# Reading a nanobody interface on a Spirosoma DUF2442 protein

The surface this nanobody covers is a patch of beta strands with helices alongside, where acidic side chains lie close to exposed hydrophobic ones and a lysine. It belongs to our target, a DUF2442 domain-containing protein from Spirosoma. Every structure and binding outcome here is computed, and none comes from a measurement.

Target sequence: MTSLENNIVDKPATDPVDQLILERGLRIKQLFFSVEMDRMLILLTNGNVLNLRLSQYERLKNATSVQLLQYSLIGNGIAVSWDELDEDLSLKGFIKQAALTNAVRQLEVAV

Starting nanobody: EVQLVESGGGLVQAGGSLRLSCVASGISARLILAAWYRQPPGNERDWVATIEGSNRNYADSVKGRFTVSRDNAKNTLYLQMNSLEPEDTATYYCWDDLRQIWGQGTLVTVSS

Predicted structure:
């Protein structure tokens, strides 16, 4: 779909993730962490939860619980920033990472 | 509404350097997932570099010569271009992937 980006100025986003965020207003509501379980949970405004591993994020994997809780939501939850950890991550990135993890798991199971 | 404005383009001799800037303005204008693209005359827009948080990725054609960076205090994305070649001649565009918006572009011309 490389040519669509060059000439499509007035059309709505066609990527399903972009549509959820830009057209349907999906946002991060809150984050929860378990350093012991290597988990980051992303609560979304539609009630869904993304379950991610802290170890997948280079600047988060060695952070303390206190450091992880010191985040700021950007754009009412289109992204999250940890200034102390020098890291910014997007809702779009979280959704894609969660989808990739599920896809890899499904391929491994389907041996 | 967020707007992107590129600057720093111009005419430069082969082997020279330029630094491009992309300033994001507007409410909550922080650049989180952003990129540089370029469009050579008469050609399609090609990806150059992407920045997401601490991660940087580059097209093979510019790796080692170009560096993308960000200054969050200024809501500014940079592209440092070194060892420029005539093939680098293009209009360079800033892209905010999260908000799906383009800047106006800045022209870079590399003369032999």
């Amino acid at each position: 779909m490389t040519s669509l980006e060059n000439n499509i100025v007035d059309k709505p986003a066609t990527d399903p993730v972009d549509q959820l965020i830009l057209e349907r207003g999906l946002r991060i509501k809150q984050l929860f962490f378990s350093v012991e379980m290597d988990r980051m949970l992303i609560l979304l405004t539609n009630g869904n939860v993304l379950n991610l591993r802290l170890s997948q994020y280079e600047r988060l994997k060695n952070a303390t619980s206190v450091q992880l809780l010191q985040y700021s939501l950007i754009g009412n939850g289109i992204a999250v920033s940890w200034d102390e950890l020098d890291e910014d991550l997007s809702l779009k990135g979280f959704i894609k990472q969660a989808a990739l993890t599920n896809a890899v798991r499904q391929l491994e199971v389907a041996v | 509404e967020v707007q992107l404005v590129e600057s720093g383009g111009g005419l430069v001799q082969a082997g020279g350097s330029l630094r491009l800037s992309c300033v994001a303005s507007g409410i909550s204008a922080r650049l989180i997932l952003a990129a540089w693209y370029r469009q050579p005359p008469g050609n399609e827009r090609d990806w150059v570099a992407t920045i997401e948080g601490s991660n940087r990725n580059y097209a093979d054609s510019v790796k080692g010569r170009f560096t993308v960076s960000r200054d969050n205090a200024k809501n500014t994305l940079y592209l440092q271009m070194n060892s420029l070649e005539p093939e680098d001649t293009a209009t360079y565009y800033c892209w905010d992937d999260l908000r799906q918006i383009w800047g106006q572009g800045t022209l870079v011309t590399v003369s032999s």

Residues are numbered sequentially along each chain, without an antibody numbering scheme. The 112-residue binder starts out using all three binding loops: CDR1 lies across the strands, CDR2 meets target Arg59 and Glu87, and CDR3 reaches from target Ile78 to the helical Asp18, Leu22 and Lys92. Each trial starts from the best design so far and is compared with it.

## 1. I32S/E52L

Binder Ile32, in CDR1, rests against target Ala79, Asp88, Leu89 and Ser90. Binder Glu52, in CDR2, only grazes target Asp88, Ser90 and Gly93.

The I32S/E52L variant is predicted to lose much of its affinity, so the starting design stays. No reliable pose emerges. Serine probably leaves a packing gap, though removing the glutamate could matter too.

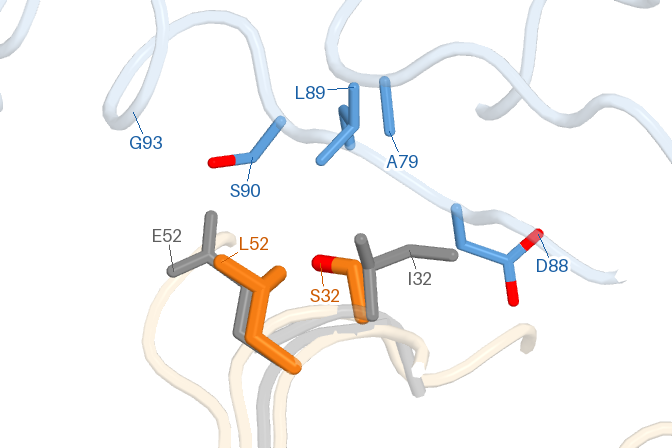
I32S/E52L laid onto the earlier pose, with old side chains in gray, new ones in orange, and target residues, including Ala79, Asp88 and Ser90, in blue. Each close-up shows one of several predicted models, with close polar atoms joined by dashes; the description keeps to bonds found in a majority of the models.

## 2. S28G/R56T

Binder Ser28, in CDR1, brushes target Gly75, while CDR2's Arg56 has no lasting partner.

Here's what S28G/R56T does in the prediction: it leaves affinity about the same. Neither new residue holds a contact. Elsewhere, binder Glu52 gains a hydrogen bond to the target's Ser90 backbone and binder Arg70 settles against target Asp88, without evident benefit. The swaps are not kept.

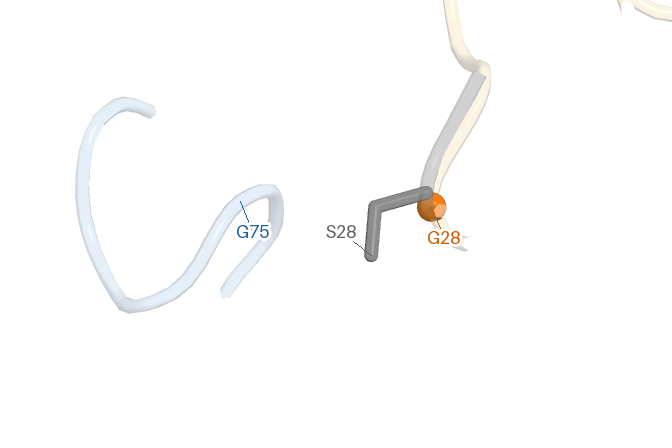
S28G beside target Gly75.

## 3. R30V/G53Y

CDR1's Arg30 lies against target Ile74, hydrogen-bonds to Ser81 and forms salt bridges with Asp83 and Asp88. CDR2's Gly53 lightly touches target Glu87 and Asp88.

R30V/G53Y is expected to render the binder far less potent at binding, and it is dropped. The variant cannot be placed with confidence. Valine has neither arginine's reach nor its charge, and tyrosine may crowd the spot glycine occupies; either could explain the loss.

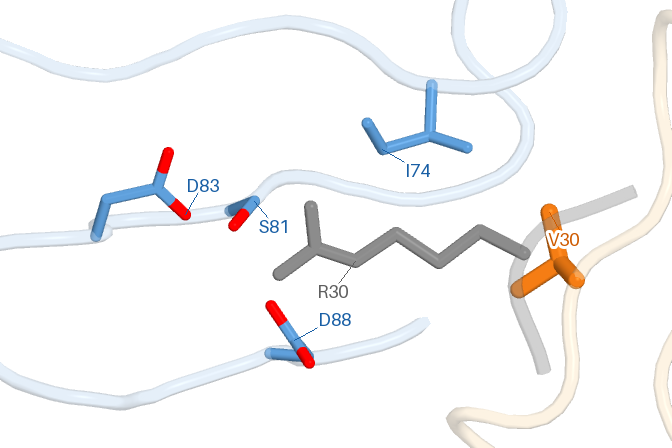
R30V laid onto the earlier pose, with target Ile74, Ser81, Asp83 and Asp88.

## 4. L98I/R99K

In CDR3, Leu98 sits against target Ile78 and Ser90, and its neighbor Arg99 skims target Leu22 and Ile78.

The model says L98I/R99K strengthens the interface, and both swaps carry forward. Ile98 keeps its packing with target Ile78 but not Ser90, and Lys99 just reaches target Leu22. Binder Glu52 gains a hydrogen bond to the target's Ser90 backbone. That bond also appears in trial 2 without a gain, so the contacts don't fully explain this one.

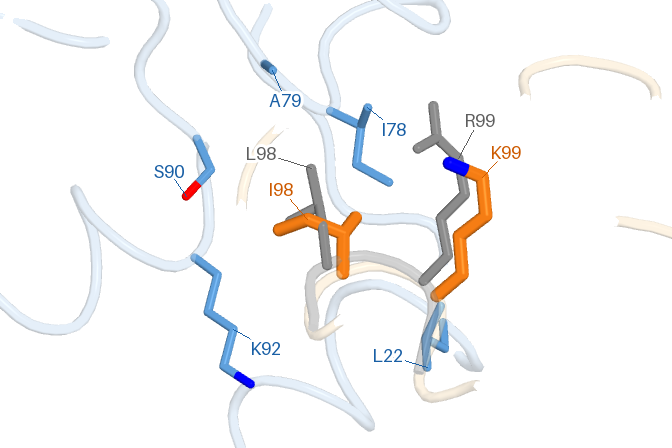
L98I/R99K with target Leu22, Ile78, Ser90 and Lys92.

## 5. G53N/D97F

Binder Gly53 sits at the edge of target Glu87 and Asp88, and CDR3's Asp97 forms a salt bridge with target Lys92.

The G53N/D97F variant shows a large drop in computed affinity and is set aside. It has no dependable pose. Phenylalanine cannot replace the salt bridge, and asparagine may fit poorly in a place that suits glycine.

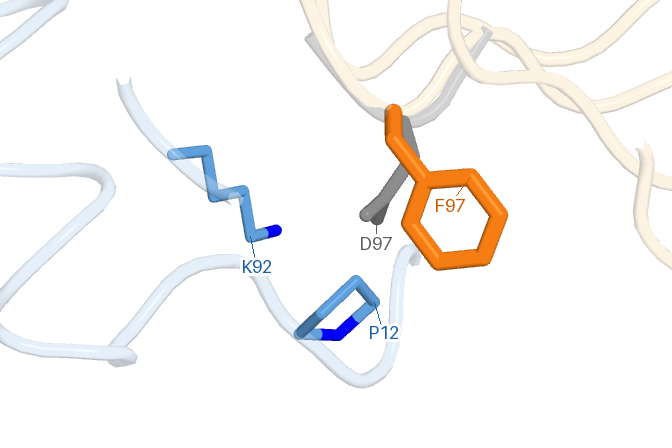
D97F overlaid on the earlier pose, near target Pro12 and Lys92.

## 6. I32T/Q100P

Binder Ile32 now covers target Ala79, Asp88 and Ser90. CDR3's Gln100 leans on target Asp18 and Leu22.

Here's the modelled effect of I32T/Q100P: it lowers affinity sharply, and neither swap stays. Thr32 hydrogen-bonds to target Asp88 and packs along the strand through Ser90, but leaves Ala79. Pro100 hardly reaches target Leu22, and binder Arg70, in the framework, loses its salt bridge to target Asp88. The new bond apparently cannot pay for these losses.

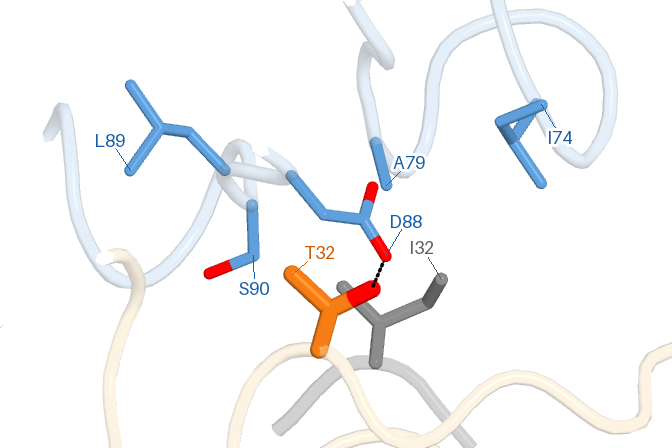
I32T among target Ala79, Asp88, Leu89 and Ser90.

## 7. L33T/D97W

CDR1's Leu33 makes glancing contact with target Ser90 and Lys92, the lysine that pairs with binder Asp97.

L33T/D97W is predicted to make this a weaker binder and is not kept. The pose shifts, with Thr33 hydrogen-bonding to target Ser90. Trp97 hydrogen-bonds to target Asp18 and presses against Asp18, Ile21, Ile78 and Lys92. However, the salt bridge is gone, and binder Arg30 and Ile32 lose their packing on target Ile74 and Ser90, respectively. The big ring may win its contacts at CDR1's expense.

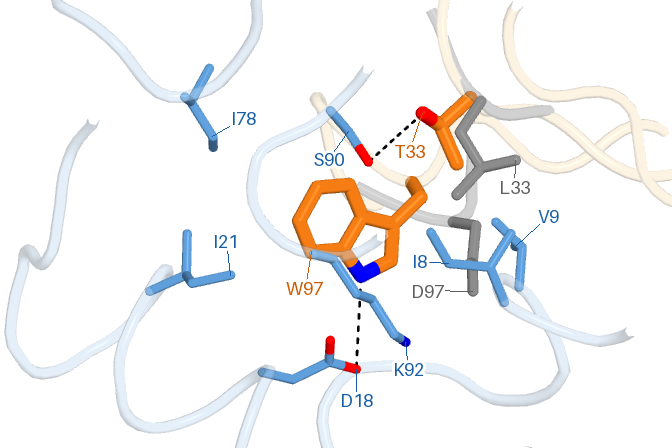
L33T/D97W with target Asp18, Ile21, Ile78, Ser90 and Lys92.

## 8. L33I/S54Y

Binder Leu33 is only just in touch with target Ser90 and Lys92. CDR2's Ser54 nestles against target Arg59 and hydrogen-bonds to target Glu87 through both backbone and side chain.

The model says L33I/S54Y greatly weakens the interface, so it is discarded. No clear binding arrangement results. Tyrosine keeps a hydroxyl but probably holds it too far out to replace serine's, and isoleucine's branching could add strain.

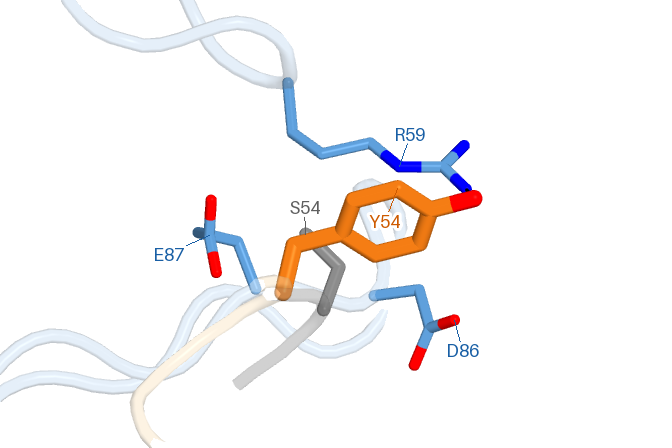
S54Y with target Arg59, Asp86 and Glu87.

## 9. I32T/E52M

Binder Ile32 contacts target Ala79, Asp88 and Ser90. Binder Glu52 now hydrogen-bonds to both the backbone and side chain of that serine.

The I32T/E52M variant is expected to lose a great deal of affinity and goes no further. Its placement is uncertain. Methionine approaches glutamate in length but accepts hydrogen bonds poorly, a plausible cost. Threonine also features in trial 6's loss, though never alone.

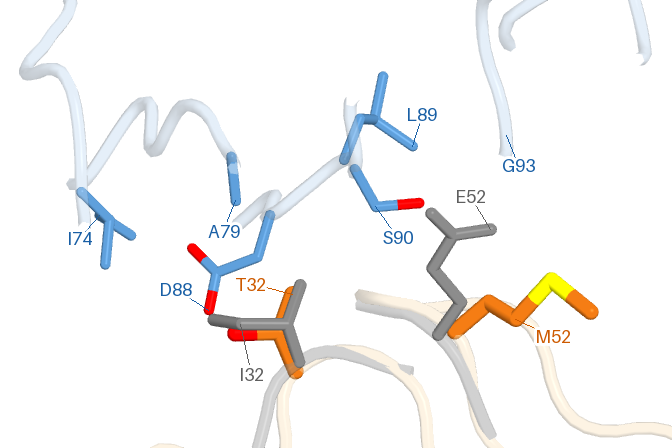
I32T/E52M set onto the earlier pose, with target Ala79, Asp88, Leu89 and Ser90.

## 10. E52N/S54E

Both swaps fall in CDR2, where Glu52 bonds to target Ser90 and binder Ser54 engages target Arg59 and Glu87.

Here's what E52N/S54E does to predicted affinity: it cuts it heavily. The variant has no trustworthy pose and is dropped. Asparagine may be too short to reach target Ser90, while the new glutamate would bring negative charge close to target Glu87.

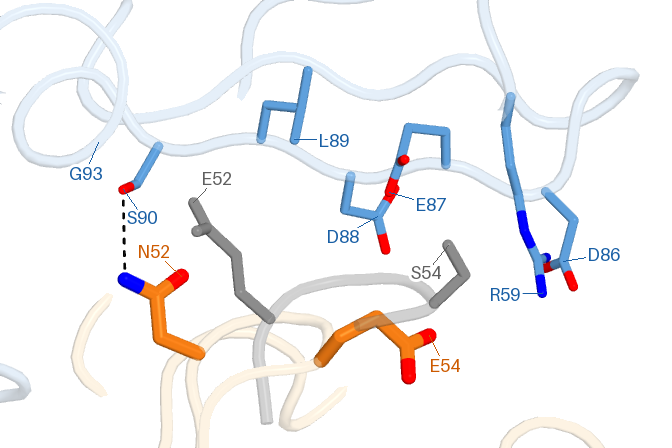
E52N/S54E with target Arg59, Glu87, Asp88 and Ser90.

## 11. S54M/W95R

Binder Ser54 touches target Arg59 and bonds to Glu87. Binder Trp95, at the start of CDR3, has no consistent contact with the target.

S54M/W95R is computed to render the binder much less potent at binding, and both swaps are left behind. No convincing pose is found. Methionine lacks serine's hydroxyl, and replacing the tryptophan might disturb the way the binder supports its own loops.

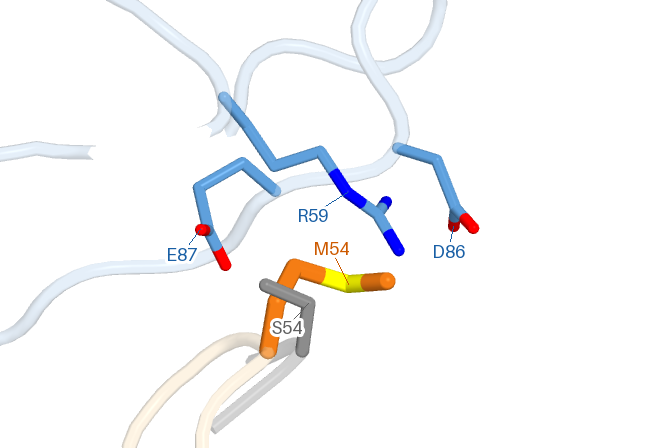
S54M placed on the earlier pose, beside target Arg59, Asp86 and Glu87.

## 12. K99R/Q100G

Binder Lys99, which grazes target Leu22, returns to arginine. Binder Gln100, which rests on target Asp18 and Leu22, gives up its side chain.

According to the model, K99R/Q100G weakens the interface, so lysine and glutamine stay. Neither replacement keeps a steady contact, and the pose shifts, putting binder Asp97 near the similarly negative target Asp18. Lost helix packing and charge repulsion are both likely contributors.

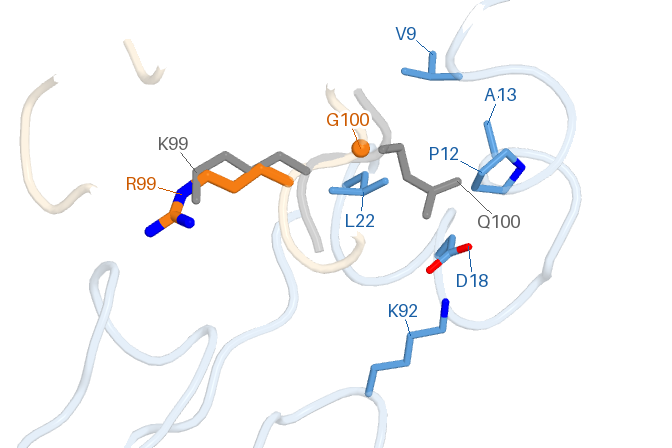
K99R/Q100G with target Asp18, Leu22 and Lys92.

## 13. R30K/G53E

In the best design so far, Arg30 lies along target Ile74 and pairs with Asp88. Binder Gly53 skirts target Glu87 and Asp88.

The R30K/G53E variant is predicted to suffer a large loss of affinity and is rejected. Its pose is unresolved. Lysine preserves the charge but not arginine's broad hydrogen-bonding tip, and the added glutamate may be repelled by the acidic strand.

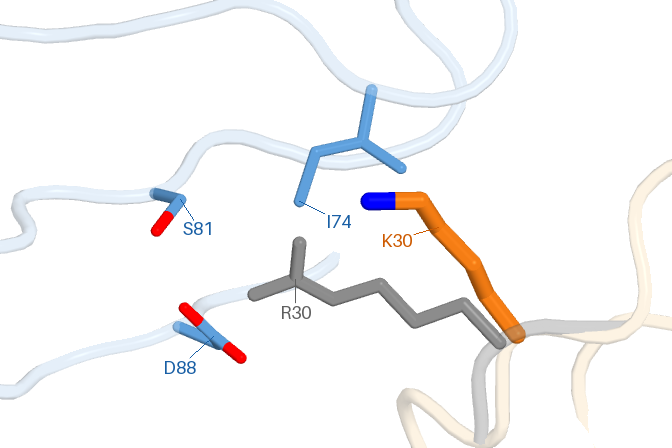
R30K laid over the earlier pose, with target Ile74, Ser81 and Asp88.

## 14. G53R/Q100M

Binder Gly53 borders target Glu87 and Asp88, while binder Gln100 meets the target helix at Asp18 and Leu22.

Here's the computed result for G53R/Q100M: affinity falls steeply, and the pair is dropped. There is no reliable pose to inspect. Arginine should complement the nearby acids, yet aromatic, neutral, acidic and basic replacements for Gly53 have all accompanied large losses. That suggests a need for glycine's size or flexibility, although each came with a second swap.

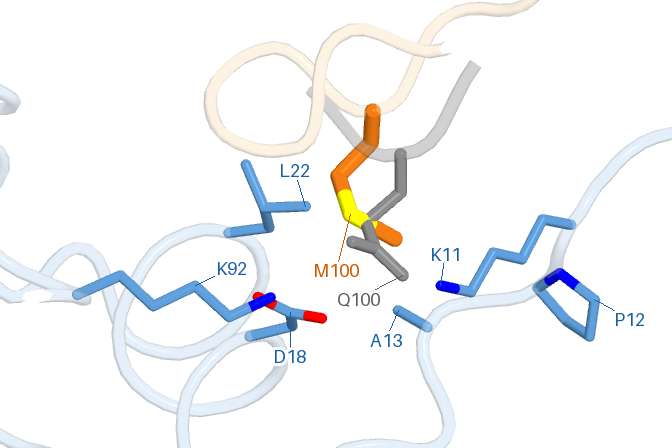
Q100M with target Pro12, Asp18, Leu22 and Lys92.

## 15. E52V/W95S

Binder Glu52 holds target Ser90 through hydrogen bonds, whereas binder Trp95 has no regular partner on the target.

E52V/W95S is expected to leave the binder far weaker and is not adopted. The variant finds no well-defined position. Valine's side chain cannot make glutamate's bonds, and shrinking the tryptophan may leave a gap within the nanobody.

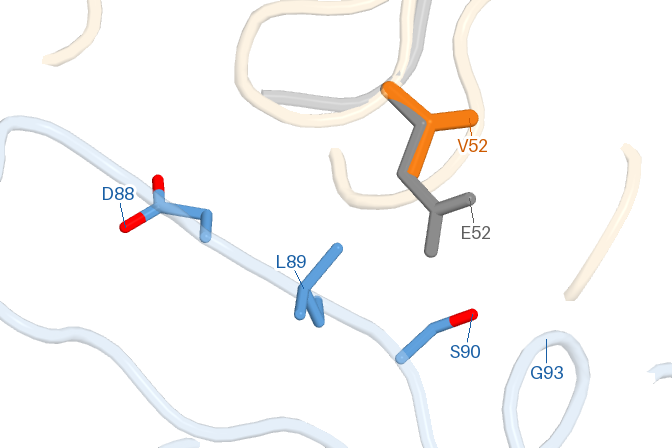
E52V superimposed on the earlier pose, with target Asp88, Leu89, Ser90 and Gly93.

## 16. A29S/I32V

Both positions are in CDR1. Ala29 makes no stable contact, and Ile32 sits on target Ala79, Asp88 and Ser90.

The model says A29S/I32V strengthens the interface, and both swaps join the best design so far. Val32 keeps those contacts and adds target Leu89, while binder Ile98 regains target Ser90. Valine resembles threonine in shape but is nonpolar, and being smaller than isoleucine may let it seat more snugly. Binder Ser29 has no steady contact, though an indirect contribution is possible.

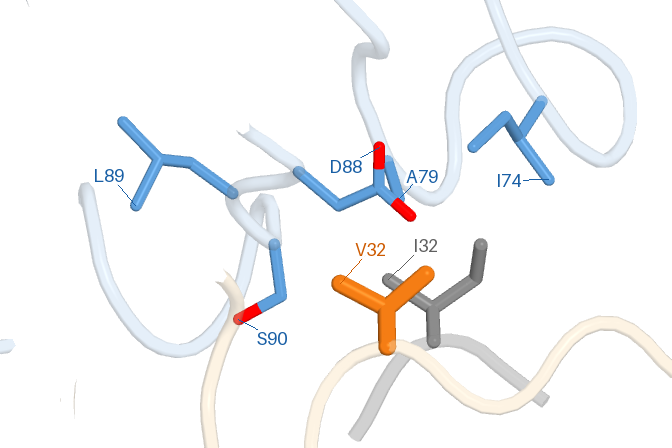
I32V among target Ala79, Asp88, Leu89 and Ser90.

## 17. E52T/S54D

Binder Glu52 now rests against target Leu89 as well as bonding to Ser90. Binder Ser54 still engages target Arg59 and Glu87.

The E52T/S54D variant is predicted to lose affinity and is not kept. It docks differently: Thr52 meets target Ile78, while binder Asp54 takes over the contacts with target Leu89 and Ser90 and forms a backbone-to-backbone hydrogen bond with Asp88. This suggests that the site attracts a carboxylate, even at the cost of moving the binder.

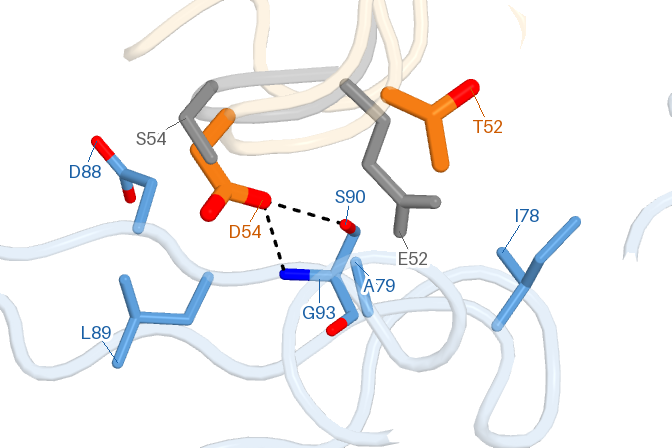
E52T/S54D with the old binder laid onto the new pose, near target Ile78, Asp88, Leu89 and Ser90.

## 18. E52V/S54Y

The same binder pair changes: Glu52, which contacts target Leu89 and Ser90, and Ser54, which contacts target Arg59 and Glu87.

Here's what E52V/S54Y does in the model: it lowers affinity by a wide margin, so the pair is discarded. No credible pose remains. Valine removes the carboxylate and tyrosine adds bulk, probably disrupting both of CDR2's polar footholds.

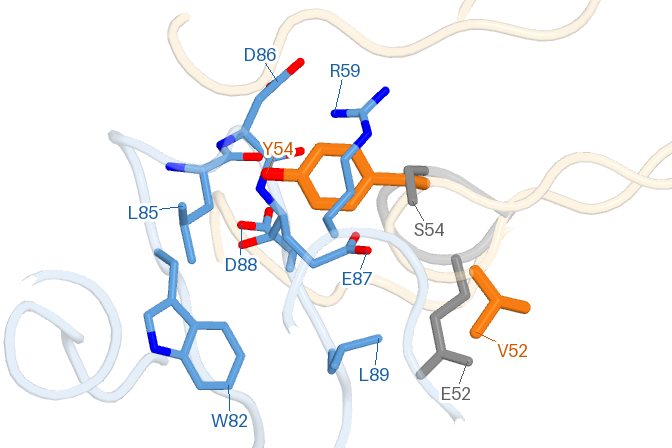
E52V/S54Y laid onto the earlier pose, with target Arg59, Glu87, Asp88 and Leu89.

## 19. S28G/R56K

Binder Ser28 faintly touches target Gly75, and binder Arg56 has no persistent contact.

S28G/R56K is predicted to render the binder more potent at binding, and both swaps are kept. Neither new residue engages the target steadily, but binder Leu33 now packs against target Lys92. Trial 2 also included S28G and changed little, so the difference may lie in Lys56 or in the swaps adopted since. The contacts leave the cause open.

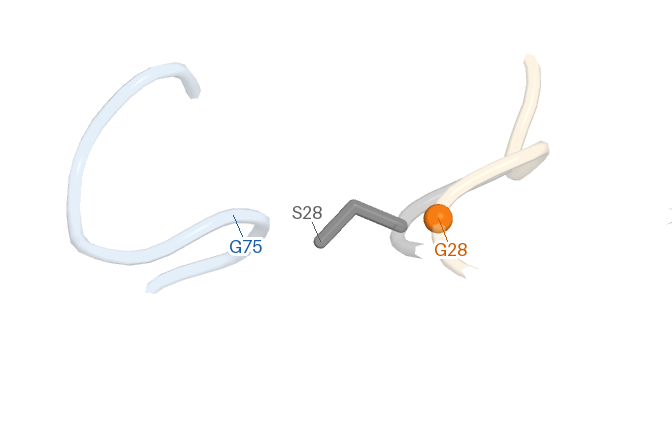
S28G next to target Gly75.

## The resulting design

The overall best design comes from trial 19 and carries S28G/A29S/I32V/R56K/L98I/R99K. It is predicted to bind far better than the starting nanobody, with a confidently modelled interface.

Final sequence: EVQLVESGGGLVQAGGSLRLSCVASGIGSRLVLAAWYRQPPGNERDWVATIEGSNKNYADSVKGRFTVSRDNAKNTLYLQMNSLEPEDTATYYCWDDIKQIWGQGTLVTVSS

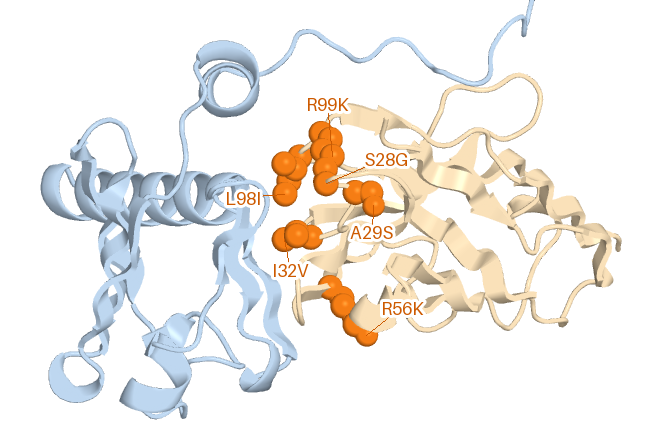
The whole final complex, with the target in pale blue, the binder in pale orange and side chains that differ from the start as orange spheres.

## What this target wants from a binder

The predictions favor a conserved set of polar anchors. Binder Arg30 supplies a long, positive side chain for target Asp83 and Asp88. Binder Glu52 offers a carboxylate to target Ser90, binder Ser54 fits a small hydroxyl-bearing side chain beside target Glu87, and binder Asp97 pairs with target Lys92.

Between those anchors, they favor modest aliphatic side chains: binder Val32 over target Ala79 and Leu89, binder Leu33 against target Lys92, and binder Ile98 on target Ile78. Binder position 100 seems to need enough side chain to reach target Leu22, as glutamine has.

They argue against a polar residue at binder position 32, any side chain at 53, bulk or negative charge at 54, aromatics at 97, and replacing Arg30, Glu52 or possibly Trp95. Because swaps always come in pairs here, these preferences are inferences. Overall, the predicted gains come from small changes around intact anchors.